Substitutions in a nanobody against a Lactobacillaceae toxin

A phenylalanine sits on a helix of the target, a toxin from Lactobacillaceae. It is the aromatic residue in a site otherwise rich in leucines, glutamines and lysines. The binder is a nanobody, and both chains are numbered sequentially. All structures here are computed, and the changes in binding are predictions that no experiment has checked.

Target sequence: MPHYQLTQQSRFKKHLKQLLQAGRFTQNDFEQVTNYLKTGDPLPEKYDDHVIKSRKPDRALFIKGSWLLIYRVEDLTVRLLDVGRHGDI

Starting nanobody: QLQLVESGGGLVQAGGSMRLSCAASGFSSDYEVGWHRQAPGKQRELVAKIWLDIKDYDDSVKGRFTISRDNTKNTVYLQMNSLKVEDTAVYYCAAGDFLDDDDDLYWGQGTQVTVSS

This is the structural model for those sequences.
């Protein structure tokens, strides 16, 4: 049962779509991550999910390779803030 | 071919609830699906959208309206609670890459929602 609803910050979809169209990772790669975020189940270690120390309470995880998802948990909502390469966002 | 068939509008008292449905078939997984509304003499405005499992709402309806999708029925729903007279409008189901941009959107026929005091 999902415990969290997903929402996005402005421009998130545009950045995600660019990465998907460029083949950086697949829609399935992304959806596997968002399924964990929606349920609140512990993320597997491969995602290296962690708090961004300089941006508390924002969190980061790696969808695949060097491609980061930045997000924030607010009550029962997960806000998808940005997606991109480490160091660019 | 993309098809959008709306249903569920009508008359409701303020404080009441109503659910709109939009049967949306033939759309790409890249497409957002959602609802705009147009009150008399006003511009059409985005109300809510869903893409994948990501949902977004206009500030005026947050906490009162809920968008959802049933993929087994290819149908998007707008549950409208705590309705206000200001919510009176024609509600249009829409689909496209970016619903907050008007270019290249597919539109339903529209359904009237009237909220009486």
């Amino acid at each position: 049962m999902p415990h969290y609803q997903l929402t996005q910050q402005s421009r998130f979809k545009k950045h995600l779509k660019q990465l998907l169209q460029a083949g950086r990772f697949t829609q399935n790669d992304f959806e596997q991550v968002t399924n964990y975020l929606k349920t609140g189940d512990p993320l597997p270690e491969k995602y290296d999910d962690h708090v961004i120390k300089s941006r508390k309470p924002d969190r980061a995880l790696f969808i695949k390779g060097s491609w980061l998802l930045i997000y924030r948990v607010e009550d029962l909502t997960v806000r998808l803030l940005d997606v991109g390469r480490h160091g660019d966002i | 071919q993309l098809q959008l068939v709306e249903s569920g509008g009508g008359l409701v008292q303020a404080g009441g609830s109503m659910r709109l449905s939009c049967a949306a078939s033939g759309f790409s997984s890249d497409y957002e699906v959602g609802w705009h509304r147009q009150a008399p003499g006003k511009q059409r405005e985005l109300v809510a959208k869903i893409w994948l499992d990501i949902k977004d709402y206009d500030d005026s309806v947050k906490g009162r309206f809920t968008i959802s999708r049933d993929n087994t029925k290819n149908t998007v729903y707008l549950q409208m609670n705590s309705l206000k007279v200001e919510d009176t409008a024609v509600y249009y189901c829409a689909a496209g890459d970016f619903l907050d941009d008007d270019d290249d959107l597919y539109w339903g026929q529209g359904t009237q929602v009237t909220v009486s005091s």

That phenylalanine is target F30, and L52 and I54 of the binder's CDR2 loop rest against it. The same loop runs along the target strand containing L6, T7 and Q8, while CDR1 and CDR3 reach the helical target residues K13, K17 and Q27. Each variant is made from the best design so far, called the baseline, and compared with it. Substitutions are always in the binder.

The first variant combines S29D in CDR1, L52S in CDR2 and L105Y in CDR3, and its predicted affinity is higher. Position 52 trades a nonpolar contact with target F30 for a hydrogen bond to target E31. The pose shifts, moving binder W51 off target K13 and onto L20 and Q27. The new aspartate lies near the like charge of target E31, and position 105 makes no lasting contact before or after. No single substitution can take the credit, and all three enter the baseline.

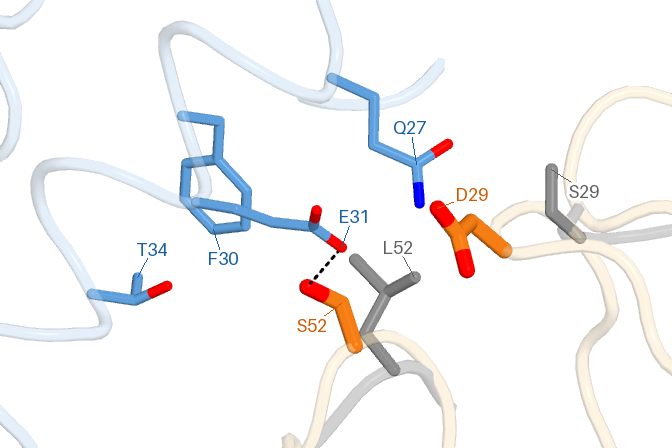
L52S and S29D near target Q27, F30 and E31, with old side chains in gray, new ones in orange and target residues in blue. In every panel, a dashed line is a polar contact in that particular model; some don't hold up in repeat predictions, and the text doesn't count them.

S52K lowers predicted affinity. The lysine forms a salt bridge with target E31 and a hydrogen bond with Q27, but the backbone of binder D29 loses its own bond to that glutamine. A long side chain may disturb its neighbors more than the charge pairing repays, and serine stays.

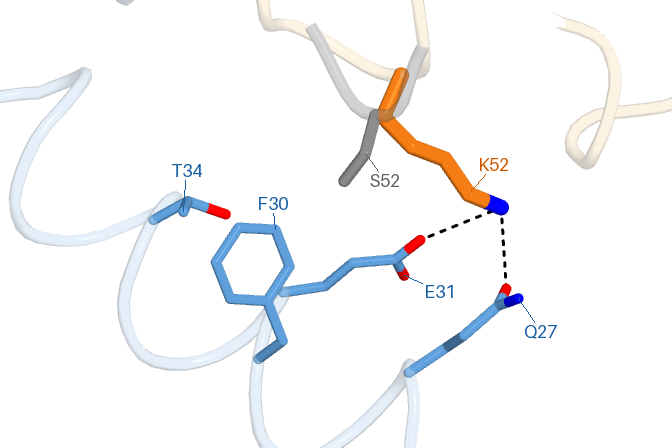
S52K beside target Q27, F30, E31 and T34.

With I54F, the nanobody is expected to be a much weaker binder. Isoleucine fits among target L6, T7, Q8, F30 and L80, where strands meet helix. Phenylalanine leaves L6 and T7 for target F12 and L16, the pose shifts, and binder K55 loses its hydrogen bond to target Q5. The ring seems too bulky for this pocket.

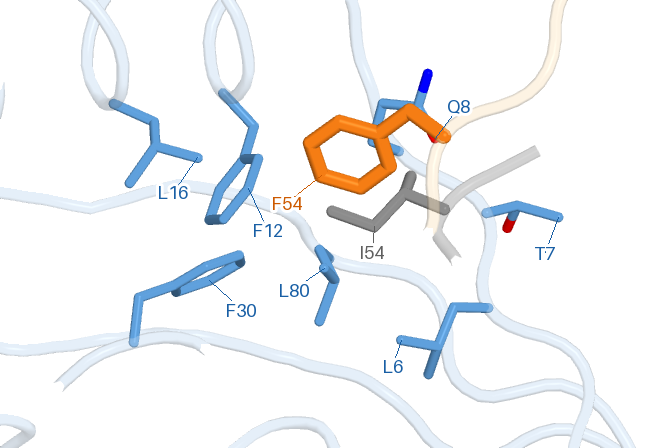
I54F among target L6, T7, Q8, F12, L16, F30 and L80.

Pairing D29S with W51F in CDR2 leaves predicted affinity about the same. Tryptophan spans target L16, L20, Q27 and F30, whereas phenylalanine retains only Q27. The serine only grazes Q27, but it removes a negative charge near target E31. A loss and a gain may be cancelling, and the baseline is unchanged.

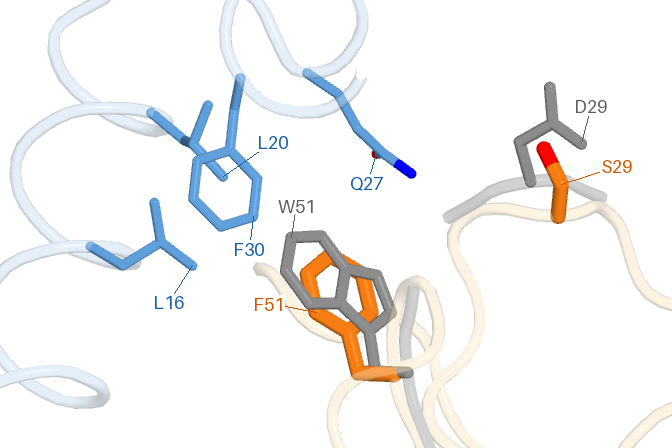
W51F and D29S with target L16, L20, Q27 and F30.

D29L, E32D and I54N together give a far lower predicted affinity. The variant cannot be placed reliably on the target, so only the old contacts offer clues. Shortening E32 in CDR1 could strain its salt bridge with target K13, and asparagine would put a polar amide into the largely nonpolar pocket around binder position 54.

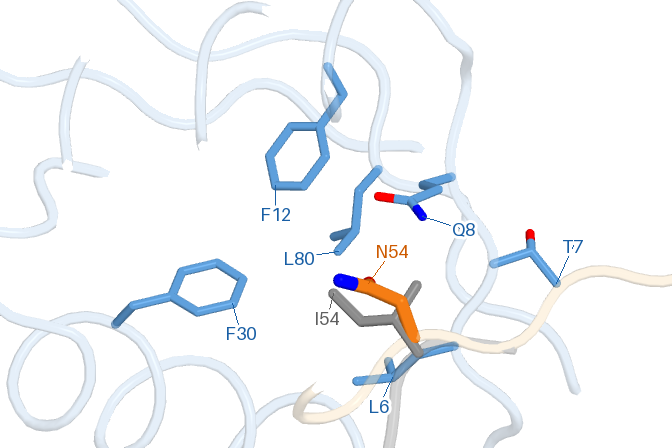
I54N laid onto the earlier design's pose, among target L6, Q8, F30 and L80.

D29S alone is expected to make a stronger binder. Serine keeps the backbone hydrogen bond to target Q27, and relief of the repulsion from target E31 probably explains the gain, even though binder F98 loses contact with target L16. This suggests that W51F carried a cost in the earlier pair. The baseline returns to serine at position 29 and retains L52S and L105Y.

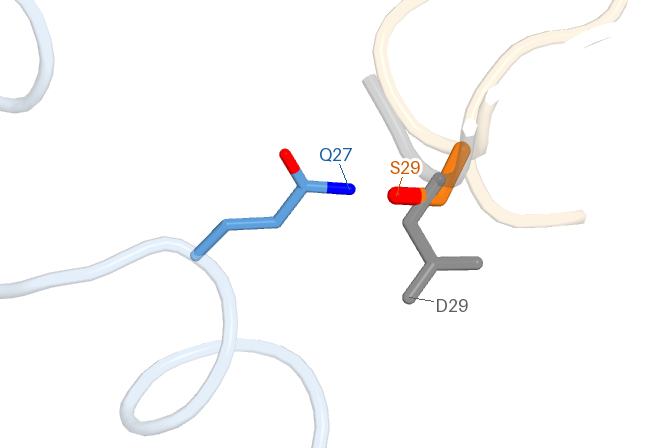
D29S next to target Q27.

Predicted affinity falls sharply with E32R. The glutamate forms a salt bridge with target K13, and arginine would set one positive charge against another. Repulsion is a reasonable inference, although the modeled complex is too uncertain to show the new contacts.

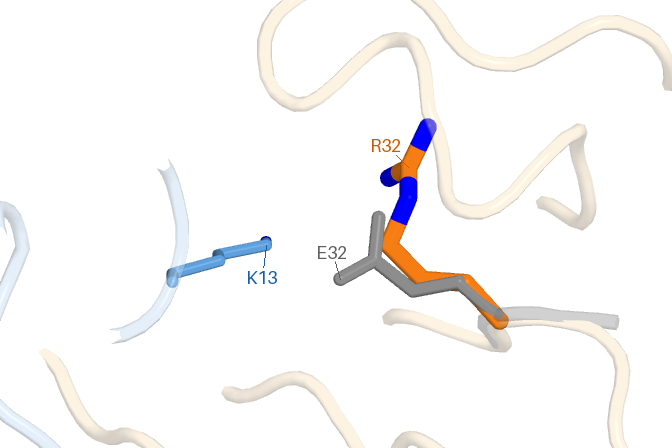
E32R laid onto the earlier design's pose, beside target K13.

The W51Y variant is expected to be a weaker binder. Tyrosine touches target Q27 and hydrogen-bonds to it, but gives up the contacts with L16, L20 and F30. As with phenylalanine, a single ring appears too small to cover the nonpolar patch that tryptophan spans.

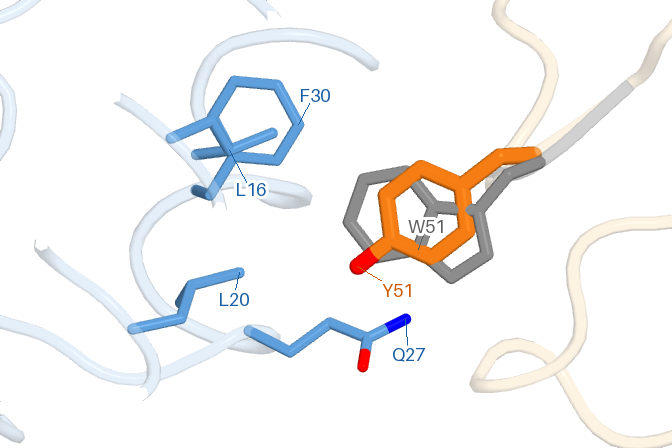
W51Y facing target L16, L20, Q27 and F30.

When W51Y is joined by L99Q in CDR3, predicted affinity is much lower than the baseline's. Tyrosine again reaches only target Q27. Leucine lies against target K17, L20 and Q21, while glutamine keeps just the L20 contact and the backbone hydrogen bond to Q21. The drop exceeds that of W51Y alone, so losing the leucine probably adds its own penalty.

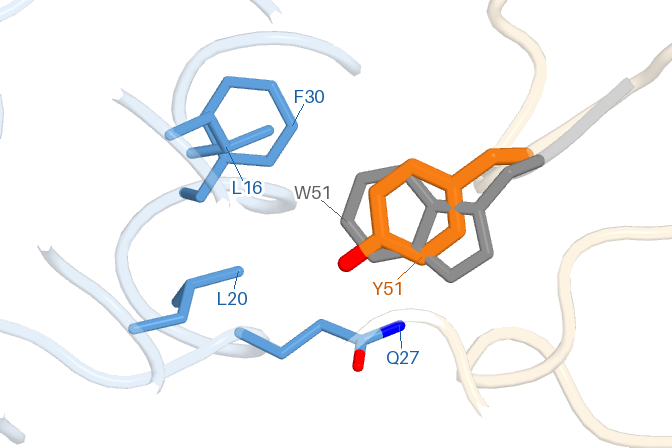
W51Y in the variant that also carries L99Q, with target L16, L20, Q27 and F30.

A variant carrying K55T, L99Y and D101E has lower predicted affinity. In CDR2, threonine preserves the backbone pairing with target L6 and adds a bond to that backbone, but loses the one to Q5. In CDR3, tyrosine leaves target K17 and hydrogen-bonds to Q27, while glutamate forms a salt bridge with K17. Binder W51 also slips off target F30. The new polar contacts apparently fail to cover these losses.

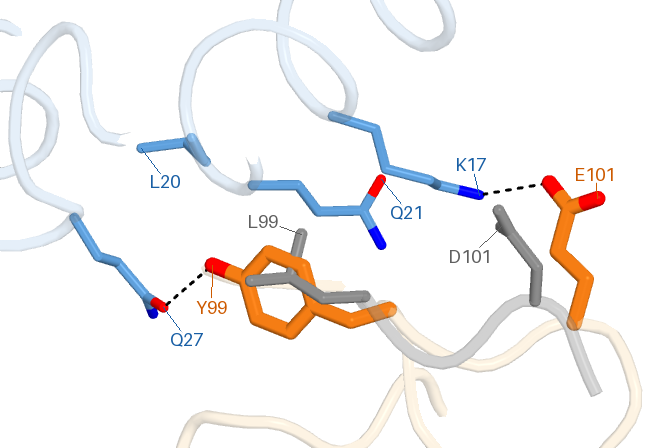
L99Y and D101E near target K17, L20, Q21 and Q27.

S52Y is expected to weaken binding greatly. Serine sits against target E31 and hydrogen-bonds to it, whereas the tyrosine variant finds no dependable placement. Taken with the lysine result, this suggests that a small side chain suits the position.

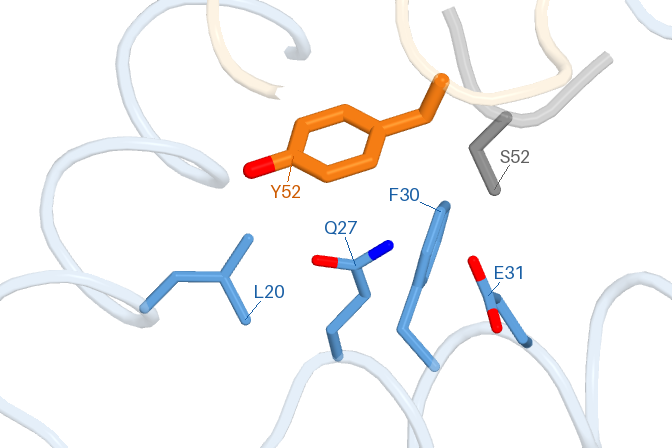
S52Y with target L20, Q27, F30 and E31.

For L99E, predicted affinity is lower. Glutamate keeps the contacts with target L20 and Q21 but loses K17, forming no salt bridge despite the opposite charge. Binder F98 gains contacts with target L16 and L20, yet these do not rescue the variant. Leucine may suit this spot because the stem of a lysine is itself a nonpolar surface.

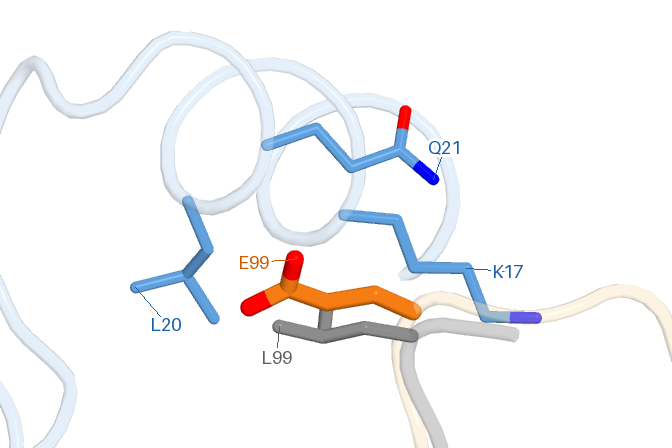
L99E alongside target K17, L20 and Q21.

D30S in CDR1 raises predicted affinity. Both side chains merely brush target Q27, so the local contacts do not explain the gain. Elsewhere, binder D101 acquires a salt bridge with target K17, which may point to an indirect effect. D30S joins the baseline.

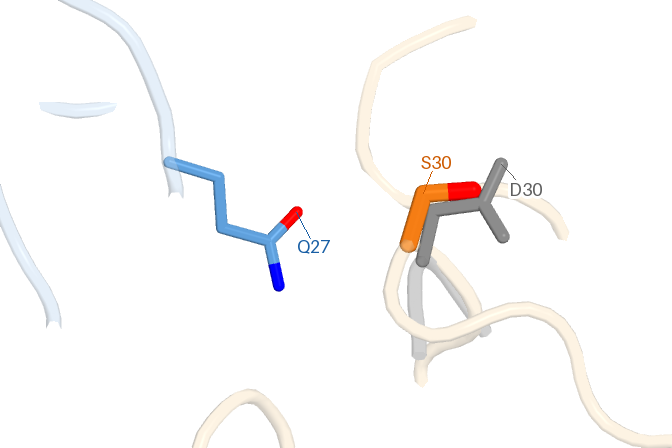
D30S near target Q27.

I54V together with D103G in CDR3 is expected to give a stronger binder. Valine touches the same target residues as isoleucine, and position 103 has no persistent contact in either form. The smaller side chain might sit more easily in the pocket, or glycine might relax the loop, but the contacts do not settle the matter. Both substitutions are carried forward.

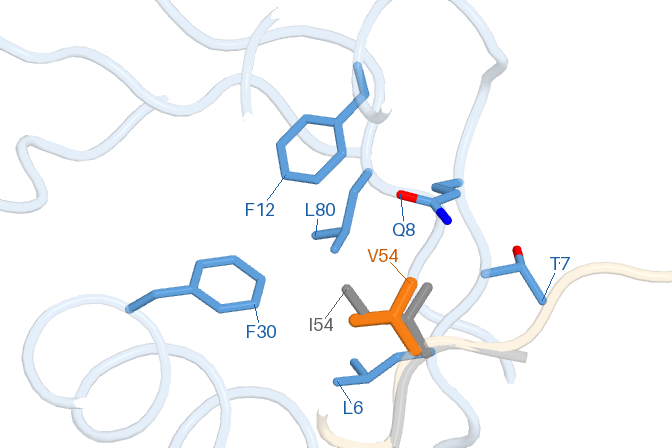
I54V among target L6, T7, Q8, F30 and L80.

Combining D53G, K55T and L99F makes predicted affinity far lower. Glycine removes the CDR2 salt bridge with target K38, and threonine again drops the bond to target Q5. Phenylalanine keeps leucine's neighbors but loses the backbone bond to target Q21. Binder V54 also parts from target L6, and binder D56 from target Q8. A looser hold on the strand is a plausible cause, though the three effects cannot be separated.

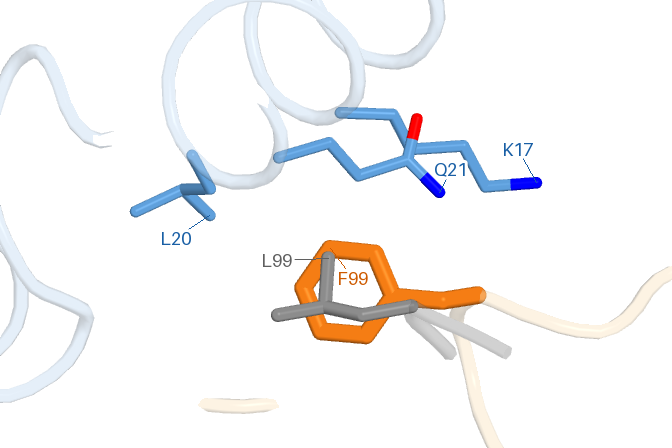
L99F against target K17, L20 and Q21.

The variant with D53T and D101F is expected to be a much weaker binder. Its position on the target is unresolved. In the baseline, binder D53 pairs with target K38, and binder D101 with target K17 and Q21. Removing both negative charges probably costs those interactions, but the share of each is unknown.

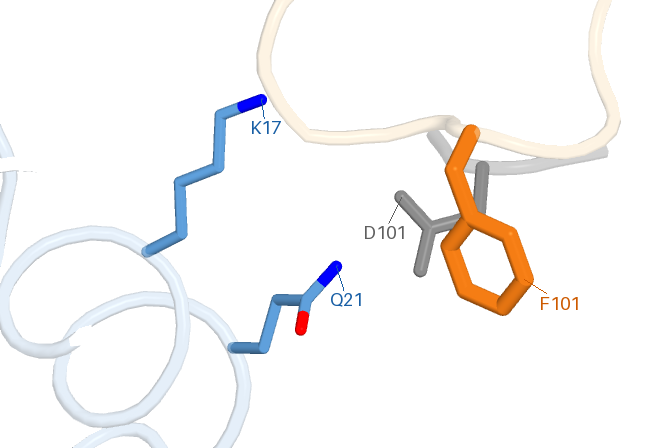
D101F beside target K17 and Q21.

K49A with S52Y, both in CDR2, gives a much lower predicted affinity. Alanine removes a positive charge near target K13, which would ordinarily help. Tyrosine still touches target E31 but hydrogen-bonds to N35 instead, and binder D101 loses its bond to target Q21. Since S52Y alone fares badly on an earlier baseline, it is the likelier cause.

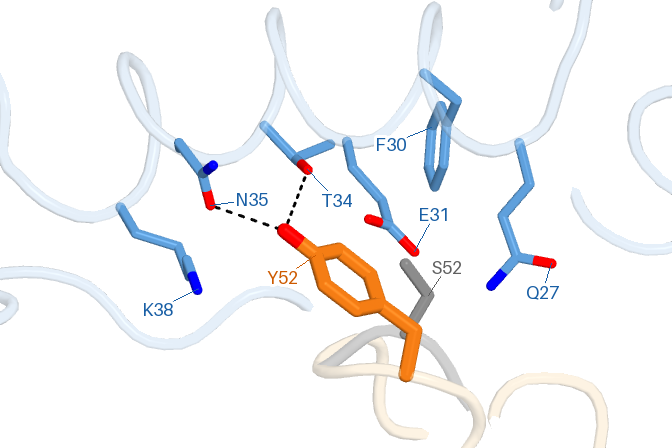
S52Y with target Q27, F30, E31, N35 and K38.

S29F lowers predicted affinity steeply. Serine's backbone hydrogen-bonds to target Q27, and with phenylalanine no trustworthy arrangement of the complex emerges. The ring may crowd this close approach, although there are no new contacts to confirm that.

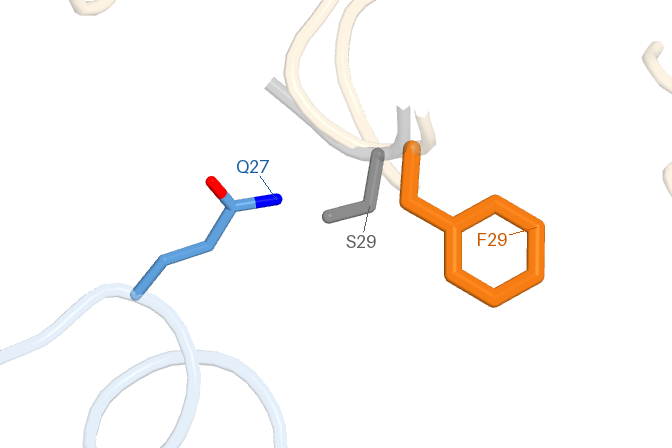
S29F laid onto the earlier design's pose, next to target Q27.

The best design overall is the baseline reached with I54V and D103G. It differs from the start by D30S, L52S, I54V, D103G and L105Y. Its predicted affinity is far higher than the starting nanobody's, and its interface is modeled with confidence.

Final nanobody: QLQLVESGGGLVQAGGSMRLSCAASGFSSSYEVGWHRQAPGKQRELVAKIWSDVKDYDDSVKGRFTISRDNTKNTVYLQMNSLKVEDTAVYYCAAGDFLDDDGDYYWGQGTQVTVSS

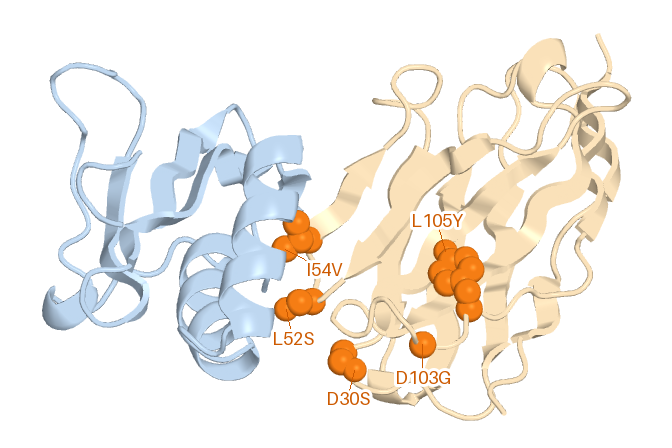
The whole final complex, with the target in pale blue, the binder in pale orange and side chains that differ from the start as orange spheres.

Against this target, the predictions favor nonpolar side chains of well-matched size at the center of the interface. Tryptophan at binder position 51 covers target L16, L20 and F30. A compact branched residue at 54, valine or isoleucine, fills the space between strands and helix, and leucine at 99 lies along target K17, L20 and Q21. Near target Q27 and E31, the predictions prefer small, neutral serines at binder positions 29, 30 and 52.

Around that center, they favor acidic residues facing the target's lysines: binder E32 and D56 at K13, D101 at K17, and D53 at K38. Of these, only E32 is tested by a single substitution. The favored designs also keep binder K55 paired with the target strand at L6. The changes to avoid are aromatic rings at binder positions 29, 52 and 54, a smaller ring at 51, a negative charge at 29, a positive charge at 32, and polar replacements at 99. In these models, an added hydrogen bond or salt bridge seldom makes up for a poorer fit.